# Minibinder mutations against the transamidase GatB domain protein

The target is the transamidase GatB domain protein from the Terrabacteria group.

Target sequence: MSLADQISDDLKTSMKARDTIRTATLRQVLAGIKNLRVQEGRGGTDVTDEEVTEILTREAKKRRESIETYTQHGRDELAAKEQAELAVIEDYLPEQMGADEIRAIVTEVVAATGASQPGDLGKVMGQLMPRVKGKADGKLVNRIVREQLGA

Starting binder: MSLPEELLVAIINIFRTIRTMARHARSAVERQAVLEKATMLVDIGKVVARRYSDDPEQRDHVRELRRSVRKASVLLRRLEREAQ

In silico complex, binder last:
């Protein structure tokens, strides 16, 4: 069963359960999938799991940006709603790395590149990103790298 | 109204209130309060407009919110210059 089919089935289940946050979140994801299906220039194949994952990643990014801005301005109830929706989306993404996992990889990359100063950030990120892309919060990764380089 | 529609409409209405507050601010304290609230609302408005930019049911409200953000950004720049 494709990821798109699973999300569609999960929407039906969430509607029956009256889970309003999950229902609203999955509707928006499915709207993105529908828009992709009807784009000109696509072949005769349905959307791939990789394409659906990119939609989920984009939808998660929107919510992370909202959470940051709402929190910055003391709008905690709005941030909490976005956090609940983010959790729904993240259930379909690869398991996210915690800070300790990221730190371990950063330490390895710093050693391998010989990085020691904040000016080495780009060198470290270039080797680090393939290992953490899609699995880690980009802001957390950046903060941990800066901490290890003295920034 | 749906929850996204309610949020969009509320923010658009608060932009109208901020324009009125800016028009009636007389003291440096009042102008600073408007500056702070406008800064917050521009930041929130940009994020909300992007958040719902792909929702066809909210197309008109997103367009109106973007217009409101643009007008408030102009007001914000003017208030910042006057505070120098």
């Amino acid at each position: 069963m494709s990821l798109a089919d699973q999300i569609s089935d999960d929407l039906k289940t969430s509607m029956k359960a009256r889970d309003t946050i999950r229902t609203a979140t999955l509707r928006q994801v499915l709207a993105g999938i529908k828009n992709l299906r009807v784009q000109e220039g696509r072949g005769g194949t349905d959307v791939t799991d990789e394409e659906v994952t990119e939609i989920l990643t984009r939808e998660a990014k929107k919510r992370r940006e909202s959470i940051e801005t709402y929190t910055q301005h003391g709008r905690d109830e709005l941030a909490a709603k976005e956090q609940a929706e983010l959790a729904v989306i993240e259930d379909y993404l690869p398991e996210q790395m915690g800070a300790d996992e990221i730190r371990a990889i950063v330490t390895e990359v710093v050693a391998a590149t010989g990085a020691s100063q904040p000016g080495d950030l780009g060198k470290v990120m270039g080797q680090l990103m393939p290992r953490v892309k899609g699995k880690a919060d980009g802001k957390l990764v950046n903060r941990i790298v800066r901490e290890q380089l003295g920034a | 109204m749906s929850l996204p529609e309610e949020l969009l409409v509320a923010i658009i209405n608060i932009f109208r209130t901020i324009r009125t507050m800016a028009r009636h601010a007389r003291s440096a304290v009042e102008r600073q309060a408007v500056l702070e609230k406008a800064t917050m609302l521009v930041d929130i408005g940009k994020v909300v407009a992007r958040r719902y930019s792909d929702d066809p049911e909210q197309r008109d409200h997103v367009r109106e919110l973007r217009r409101s953000v643009r007008k408030a950004s102009v007001l914000l720049r003017r208030l910042e210059r006057e505070a120098q």

All structures and binding outcomes here are computational predictions, not laboratory measurements.

## Candidate 1: V47L, R50T, R51F and D54E

This candidate ranks far worse than the starting binder and cannot be placed reliably on the target. Originally, binder V47 rests against target S66 and T69, while binder R50 and D54 form salt bridges with target E65 and K62, respectively. Binder R51 hydrogen-bonds to target Q28 and pairs with E82 and E85. Removing both arginines plausibly costs much of that attraction, though no single mutation can be blamed.

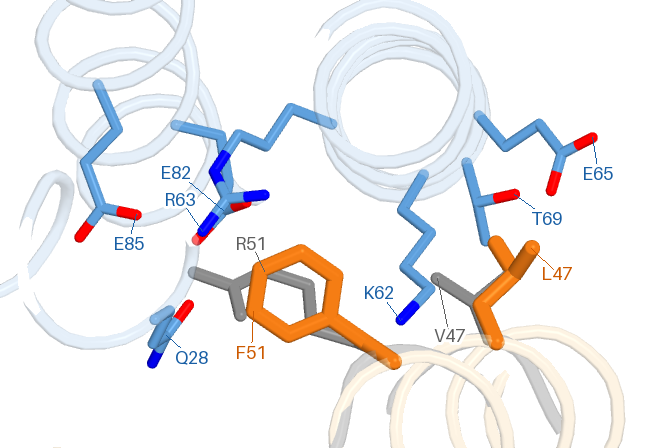
R51F and V47L overlaid on the earlier pose near target Q28, T69, E82 and E85, with old side chains gray, new ones orange and target residues blue. Dashes in these pictures mark polar contacts in a single prediction; some don't hold up in repeat predictions, and the text doesn't count them.

## Candidate 2: M40E

M40E is predicted to be harmful. The methionine, in the binder's third helix, lies against target H73. With glutamate there, the binding position becomes uncertain, so it is unclear what the charge does in place of that nonpolar contact.

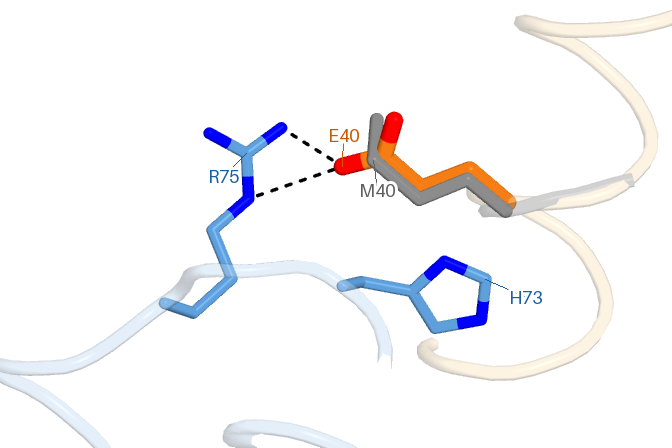
M40E with target H73 and R75.

## Candidate 3: M40I and D43L

The pair ranks far worse, with no dependable model of the complex. Both original side chains touch target H73, and binder D43 also hydrogen-bonds to it. Leucine cannot supply that bond, which may matter, but the branched isoleucine could also fit poorly.

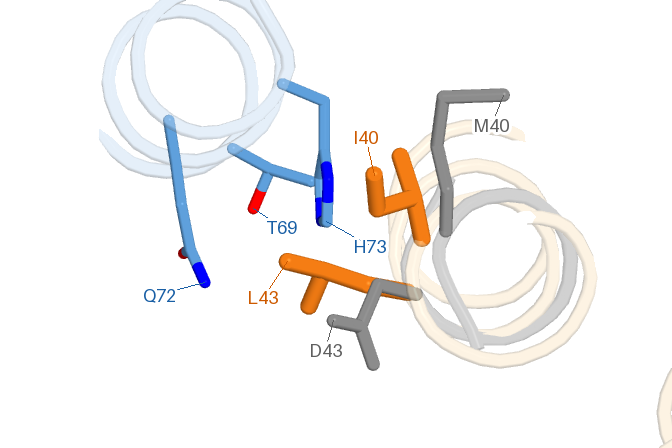
D43L and M40I superimposed on the earlier pose beside target T69, Q72 and H73.

## Candidate 4: S53E

S53E is predicted to strengthen binding and becomes the current lead. Neither serine nor glutamate at this binder loop position contacts the target consistently, so the interface offers no direct explanation.

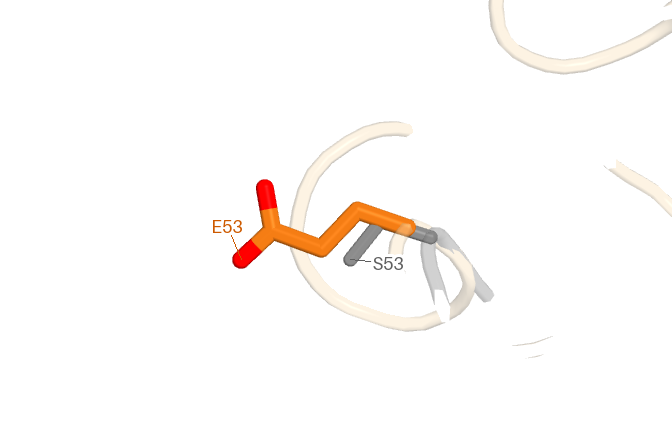
S53E, with no target residue near enough to show.

## Candidate 5: D54E

Lengthening this binder loop residue by one methylene ranks far worse than the current lead. Both acids form a salt bridge with target K62, but the glutamate also sits close to target E59. Repulsion may contribute, although aspartate has the same neighbor in the starting model, so that is at best a partial explanation.

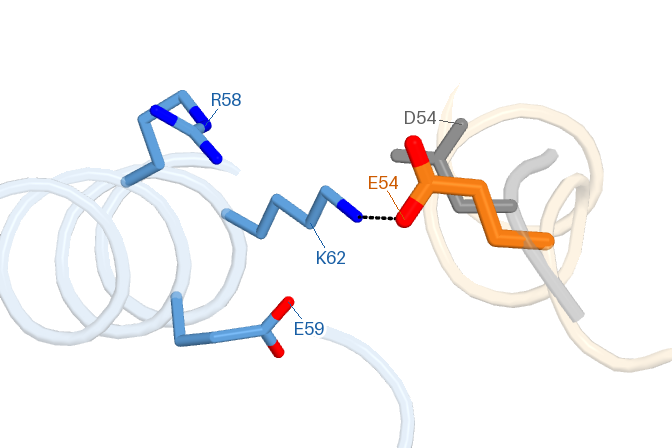
D54E among target R58, E59 and K62.

## Candidate 6: M40E and V48H

Together these are predicted to be helpful, and they join S53E in the current lead. Binder E40 keeps the contact with target H73 and adds a salt bridge to target R75, though binder K37 now lies near that same positive charge. Binder H48 loses valine's contact with target Y70, and binder I44 leaves H73.

The new salt bridge is an appealing explanation, but M40E alone ranks worse in the starting binder. Its value may depend on H48 or E53, or V48H may supply the gain.

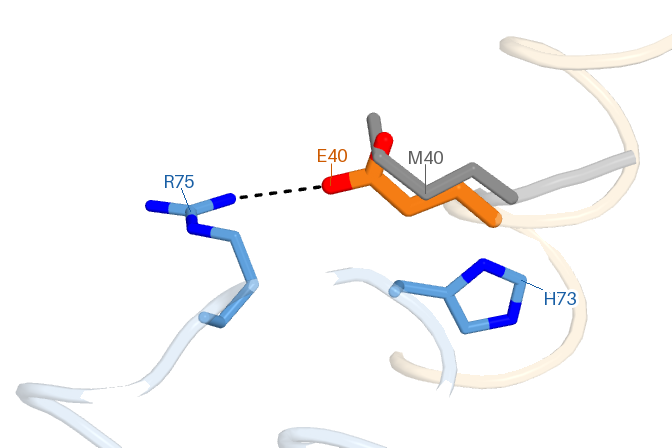
M40E next to target H73 and R75.

## Candidate 7: E40L and V47N

Predicted binding weakens sharply, and the binder's placement is unresolved. Leucine cannot reproduce binder E40's salt bridge with target R75. Asparagine puts a polar amide where binder V47 presses against target S66 and T69. Either loss could be responsible.

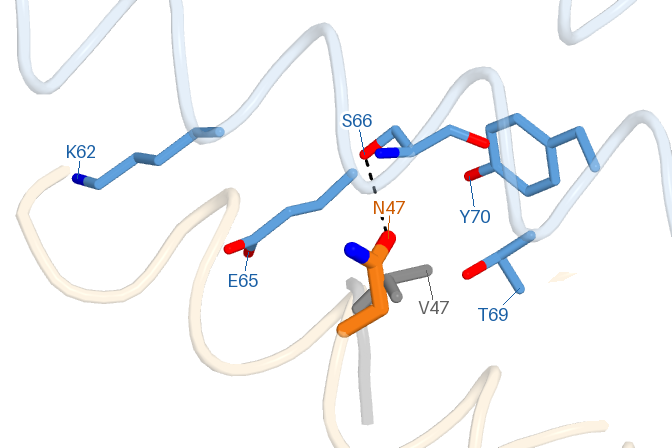
V47N near target E65, S66, T69 and Y70.

## Candidate 8: S2G, L3A, V47A and P56Q

This set ranks far below the current lead and yields no trustworthy pose. In the lead, binder L3 leans on target L78 and binder V47 on target S66 and T69, so the alanines trim nonpolar surface at separate sites. Binder S2 only grazes target K81 and E82, as binder P56 does target N35, making those mutations less obvious suspects.

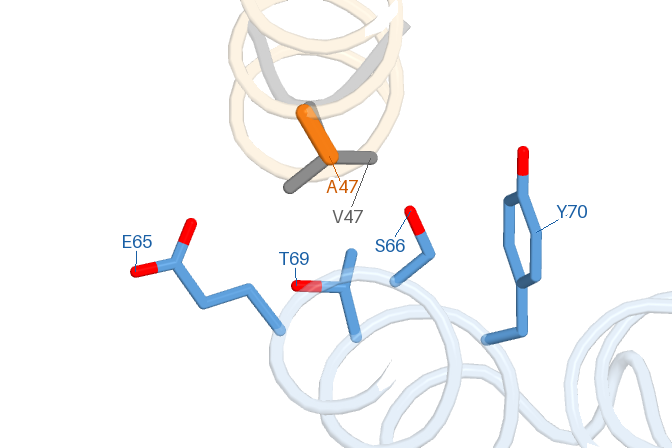
V47A overlaid on the earlier pose with target E65, S66, T69 and Y70.

## Candidate 9: E40F and R51D

These mutations are predicted to be very harmful, and the model cannot settle on a binding position. E40F removes the binder's partner for target R75. R51D replaces the arginine that bonds to target Q28, E82 and E85 with a short acid. Reversing the charge beside those glutamates is probably costly, although it is not tested alone.

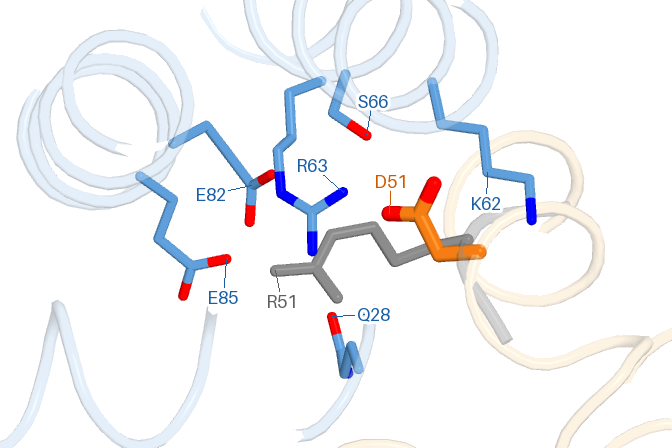
R51D superimposed on the earlier pose near target Q28, R63, E82 and E85.

## Candidate 10: I44E and V47A

The candidate ranks much worse, with its docking left in doubt. In the current lead, binder I44 lies against target Y70, one helical turn from binder V47 and its contacts with target S66 and T69. Charging one residue and shrinking the other likely erodes a continuous patch of close contact.

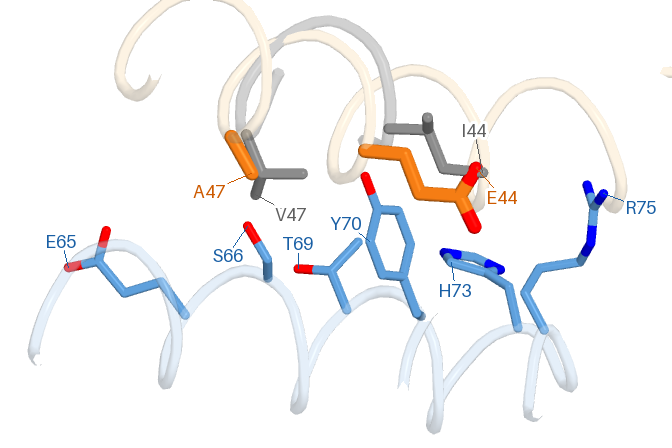
V47A and I44E overlaid on the earlier pose, facing target S66, T69 and Y70.

## Candidate 11: R50Y

R50Y is predicted to be harmless, but with no clear gain the current lead stays. The binder trades its salt bridge to target E65 for a tyrosine lying against target K62 and E65, whose side-chain carbons can support an aromatic ring. Binder L3 also gains contact with target K81, binder R51 nestles against target K62 and E82, and binder K37 is no longer near target R75. The added packing apparently balances the lost charge pair.

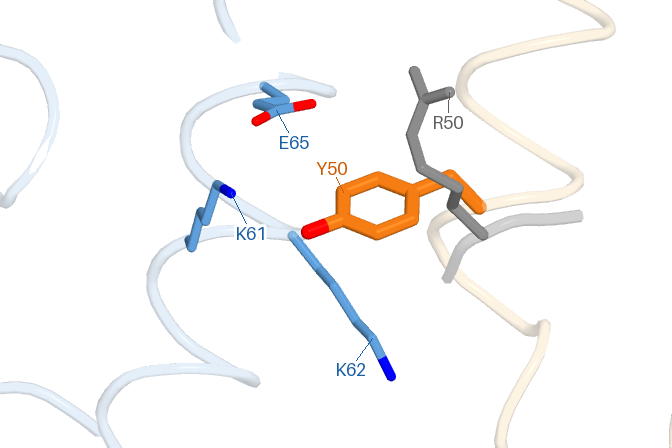
R50Y beside target K61, K62 and E65.

## Candidate 12: S2L, P4V, E40N and I44W

This combination ranks far worse, and the binder shifts on the target. Binder N40 hydrogen-bonds to target R75 but gives up the salt bridge and the H73 contact. Despite its size, binder W44 only brushes target Y70. At the N-terminus, binder V4 loses proline's contact with target L78, and binder L2 finds no lasting partner.

Binder D43, V47 and R50 pick up contacts with target T69, Y70 and K62, respectively, but these evidently do not compensate.

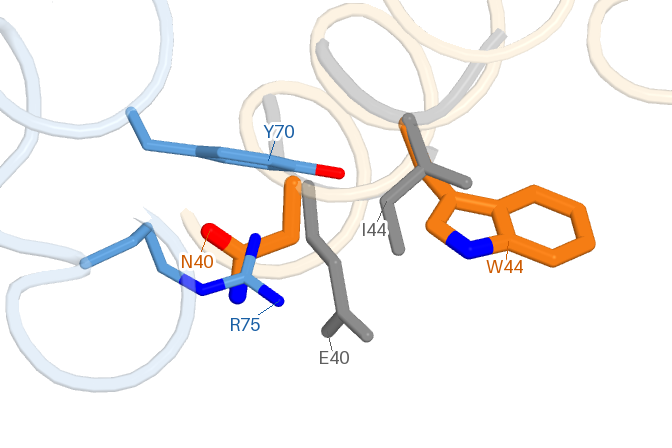
E40N and I44W with target Y70 and R75, the old binder overlaid on the new pose.

## Candidate 13: F15L

F15L is predicted to weaken binding greatly. This position in the binder's second helix has no regular contact with the target as either residue. Binder R50 now touches target K62 and approaches the positive target K61, but that hardly accounts for so large a drop. The phenylalanine may support the binder's own fold.

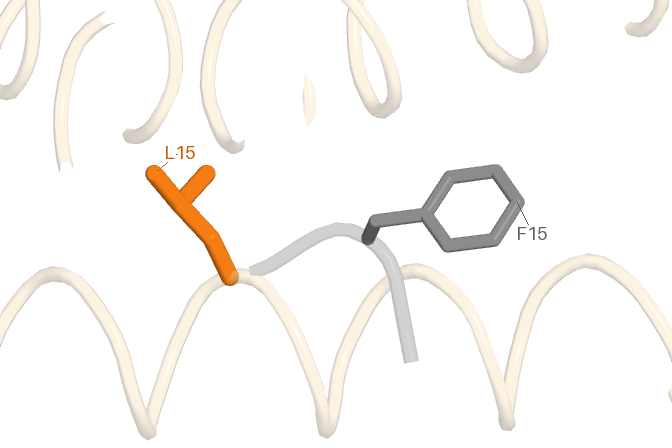
F15L with the old binder overlaid on the new pose and no target residue in range.

## Candidate 14: L7R and E40R

With both arginines, the candidate ranks far worse and has no reliable bound arrangement. Binder L7 lightly touches target R75 and L78 in the current lead, while binder E40 pairs with R75. The mutations remove that salt bridge and could bring repelling charges toward R75 from both positions.

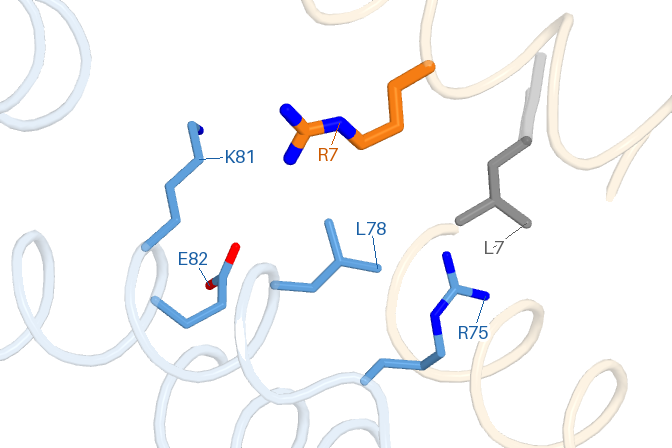
L7R superimposed on the earlier pose near target R75, L78, K81 and E82.

## Candidate 15: V47F, Y52T, E53Q and D54S

The predicted effect is strongly harmful, and the pose is uncertain. In the current lead, binder D54 forms salt bridges with target R58 and K62 and a backbone hydrogen bond to target N35. Serine cannot keep the charge pairs, and phenylalanine may crowd binder V47's spot against target S66 and T69. Binder Y52 and E53 make only glancing contact with target Q28 and K62, respectively.

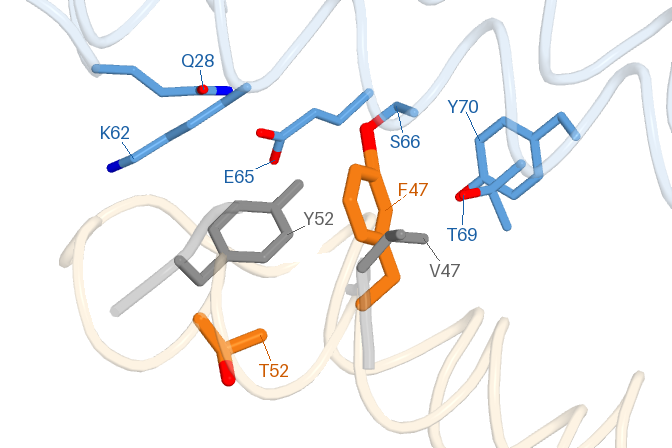
V47F and Y52T near target Q28, S66, T69 and Y70.

## Candidate 16: S2V and T39A

This pair falls far behind the current lead. Binder S2 skims target K81 and E82, binder T39 skims target H73, and neither replacement maintains those contacts. Such small losses do not explain the size of the drop.

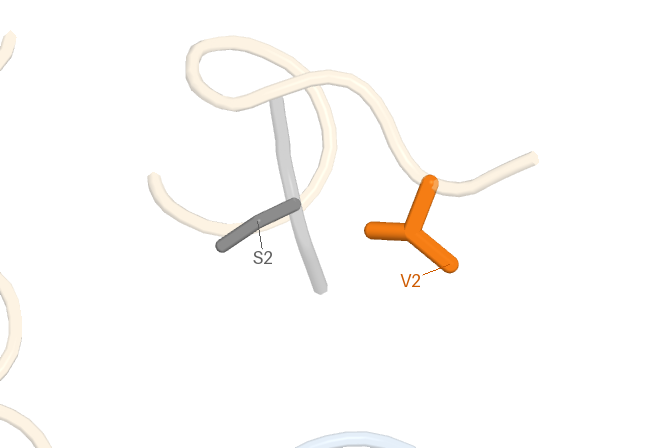
S2V with the old binder overlaid on the new pose and no target residue close enough to draw.

## Candidate 17: E5D

E5D ranks about level with the current lead and is not carried forward. Neither acid at this position in the binder's first helix engages the target consistently in these models. Binder R51 gains some packing against target E82, without a clear benefit.

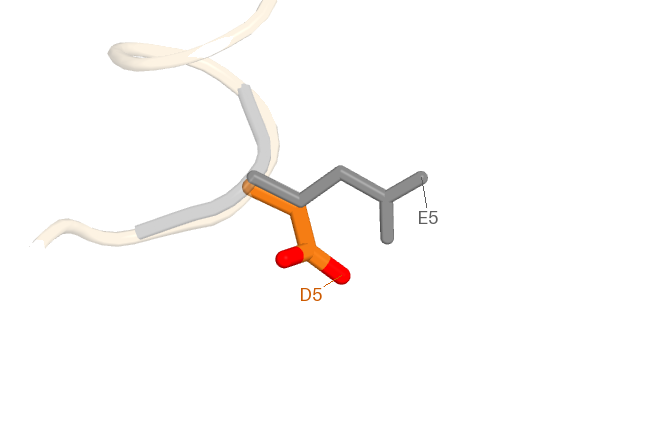
E5D, with no target residue within drawing distance.

## Candidate 18: D43S, I44Q, V47M and R50Y

Here the ranking drops steeply, and no convincing pose emerges. The mutations alter binder D43's hydrogen bond to target H73, binder I44's contact with target Y70, binder V47's fit against target S66 and T69, and binder R50's salt bridge to target E65. Since R50Y alone is tolerated, suspicion falls mainly on the other three.

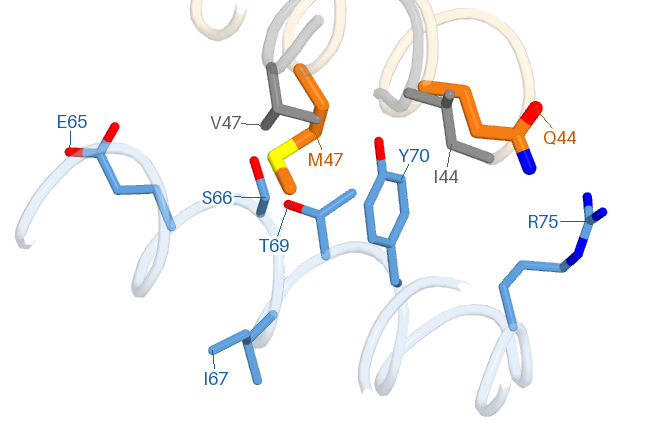
V47M and I44Q overlaid on the earlier pose near target S66, T69 and Y70.

## Candidate 19: I11G, R50Y, R59A and R63A

This candidate ranks better and becomes the current lead. Binder Y50 again replaces the salt bridge with packing against target K62 and E65, and binder R51 gains contact with K62. Binder position 11, in a loop, and binder positions 59 and 63, in the fourth helix, have no persistent target contacts before or after.

R50Y alone is neutral, so the gain seems to need at least one of the others. Lower positive charge or a changed fold could help, but the contacts do not show how.

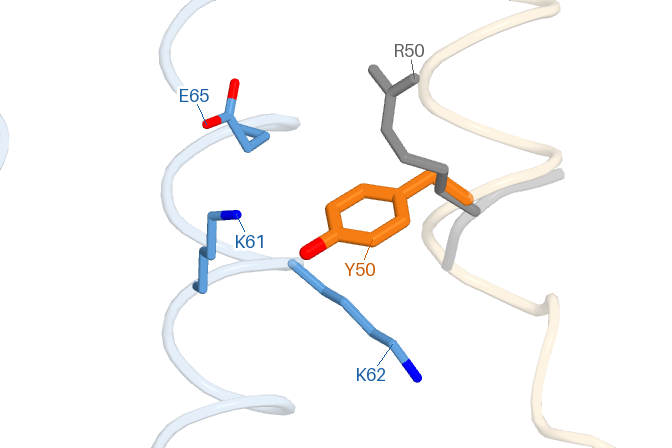
R50Y alongside target K61, K62 and E65.

## The final design

Candidate 19 is the best overall, ranking far above the starting binder with a confidently predicted interface. It carries I11G, M40E, V48H, R50Y, S53E, R59A and R63A.

Final sequence: MSLPEELLVAGINIFRTIRTMARHARSAVERQAVLEKATELVDIGKVHAYRYEDDPEQADHVAELRRSVRKASVLLRRLEREAQ

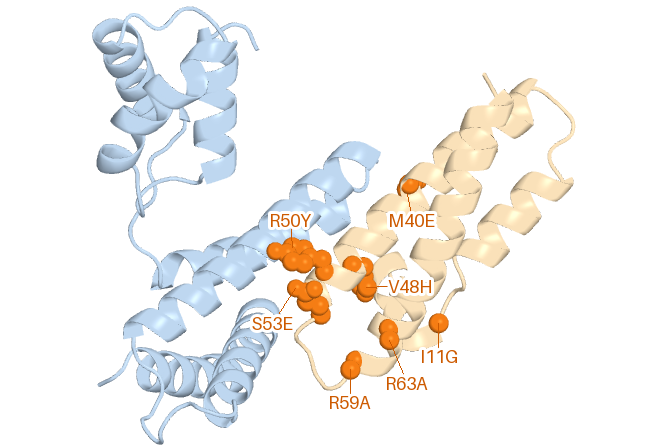
The final complex, with the target pale blue, the binder pale orange and side chains that differ from the start as orange spheres.

## What this target wants from a binder

The predictions favor a binder whose third helix lays nonpolar side chains between charged anchors. In the middle, binder I44 meets target Y70, and compact V47 fits against target E65, S66 and T69. Every candidate replacing either ranks far worse, though always with other mutations present. Binder position 50 accepts arginine or tyrosine beside target E65.

At one end, the models favor binder D43 hydrogen-bonding to target H73 and, in the presence of H48 and E53, binder E40 pairing with target R75. At the other, they favor binder R51 reaching target Q28, E82 and E85, and a short acid at binder position 54 for target R58 and K62. Binder P4 against target L78 and binder E5 paired with target K81 complete the final interface.

The predictions argue against lengthening binder D54 and, less directly, against removing binder R51's charge, adding arginines near target R75, or making the central patch polar or bulky. They also favor keeping binder F15, a reminder that a residue can matter without touching the target.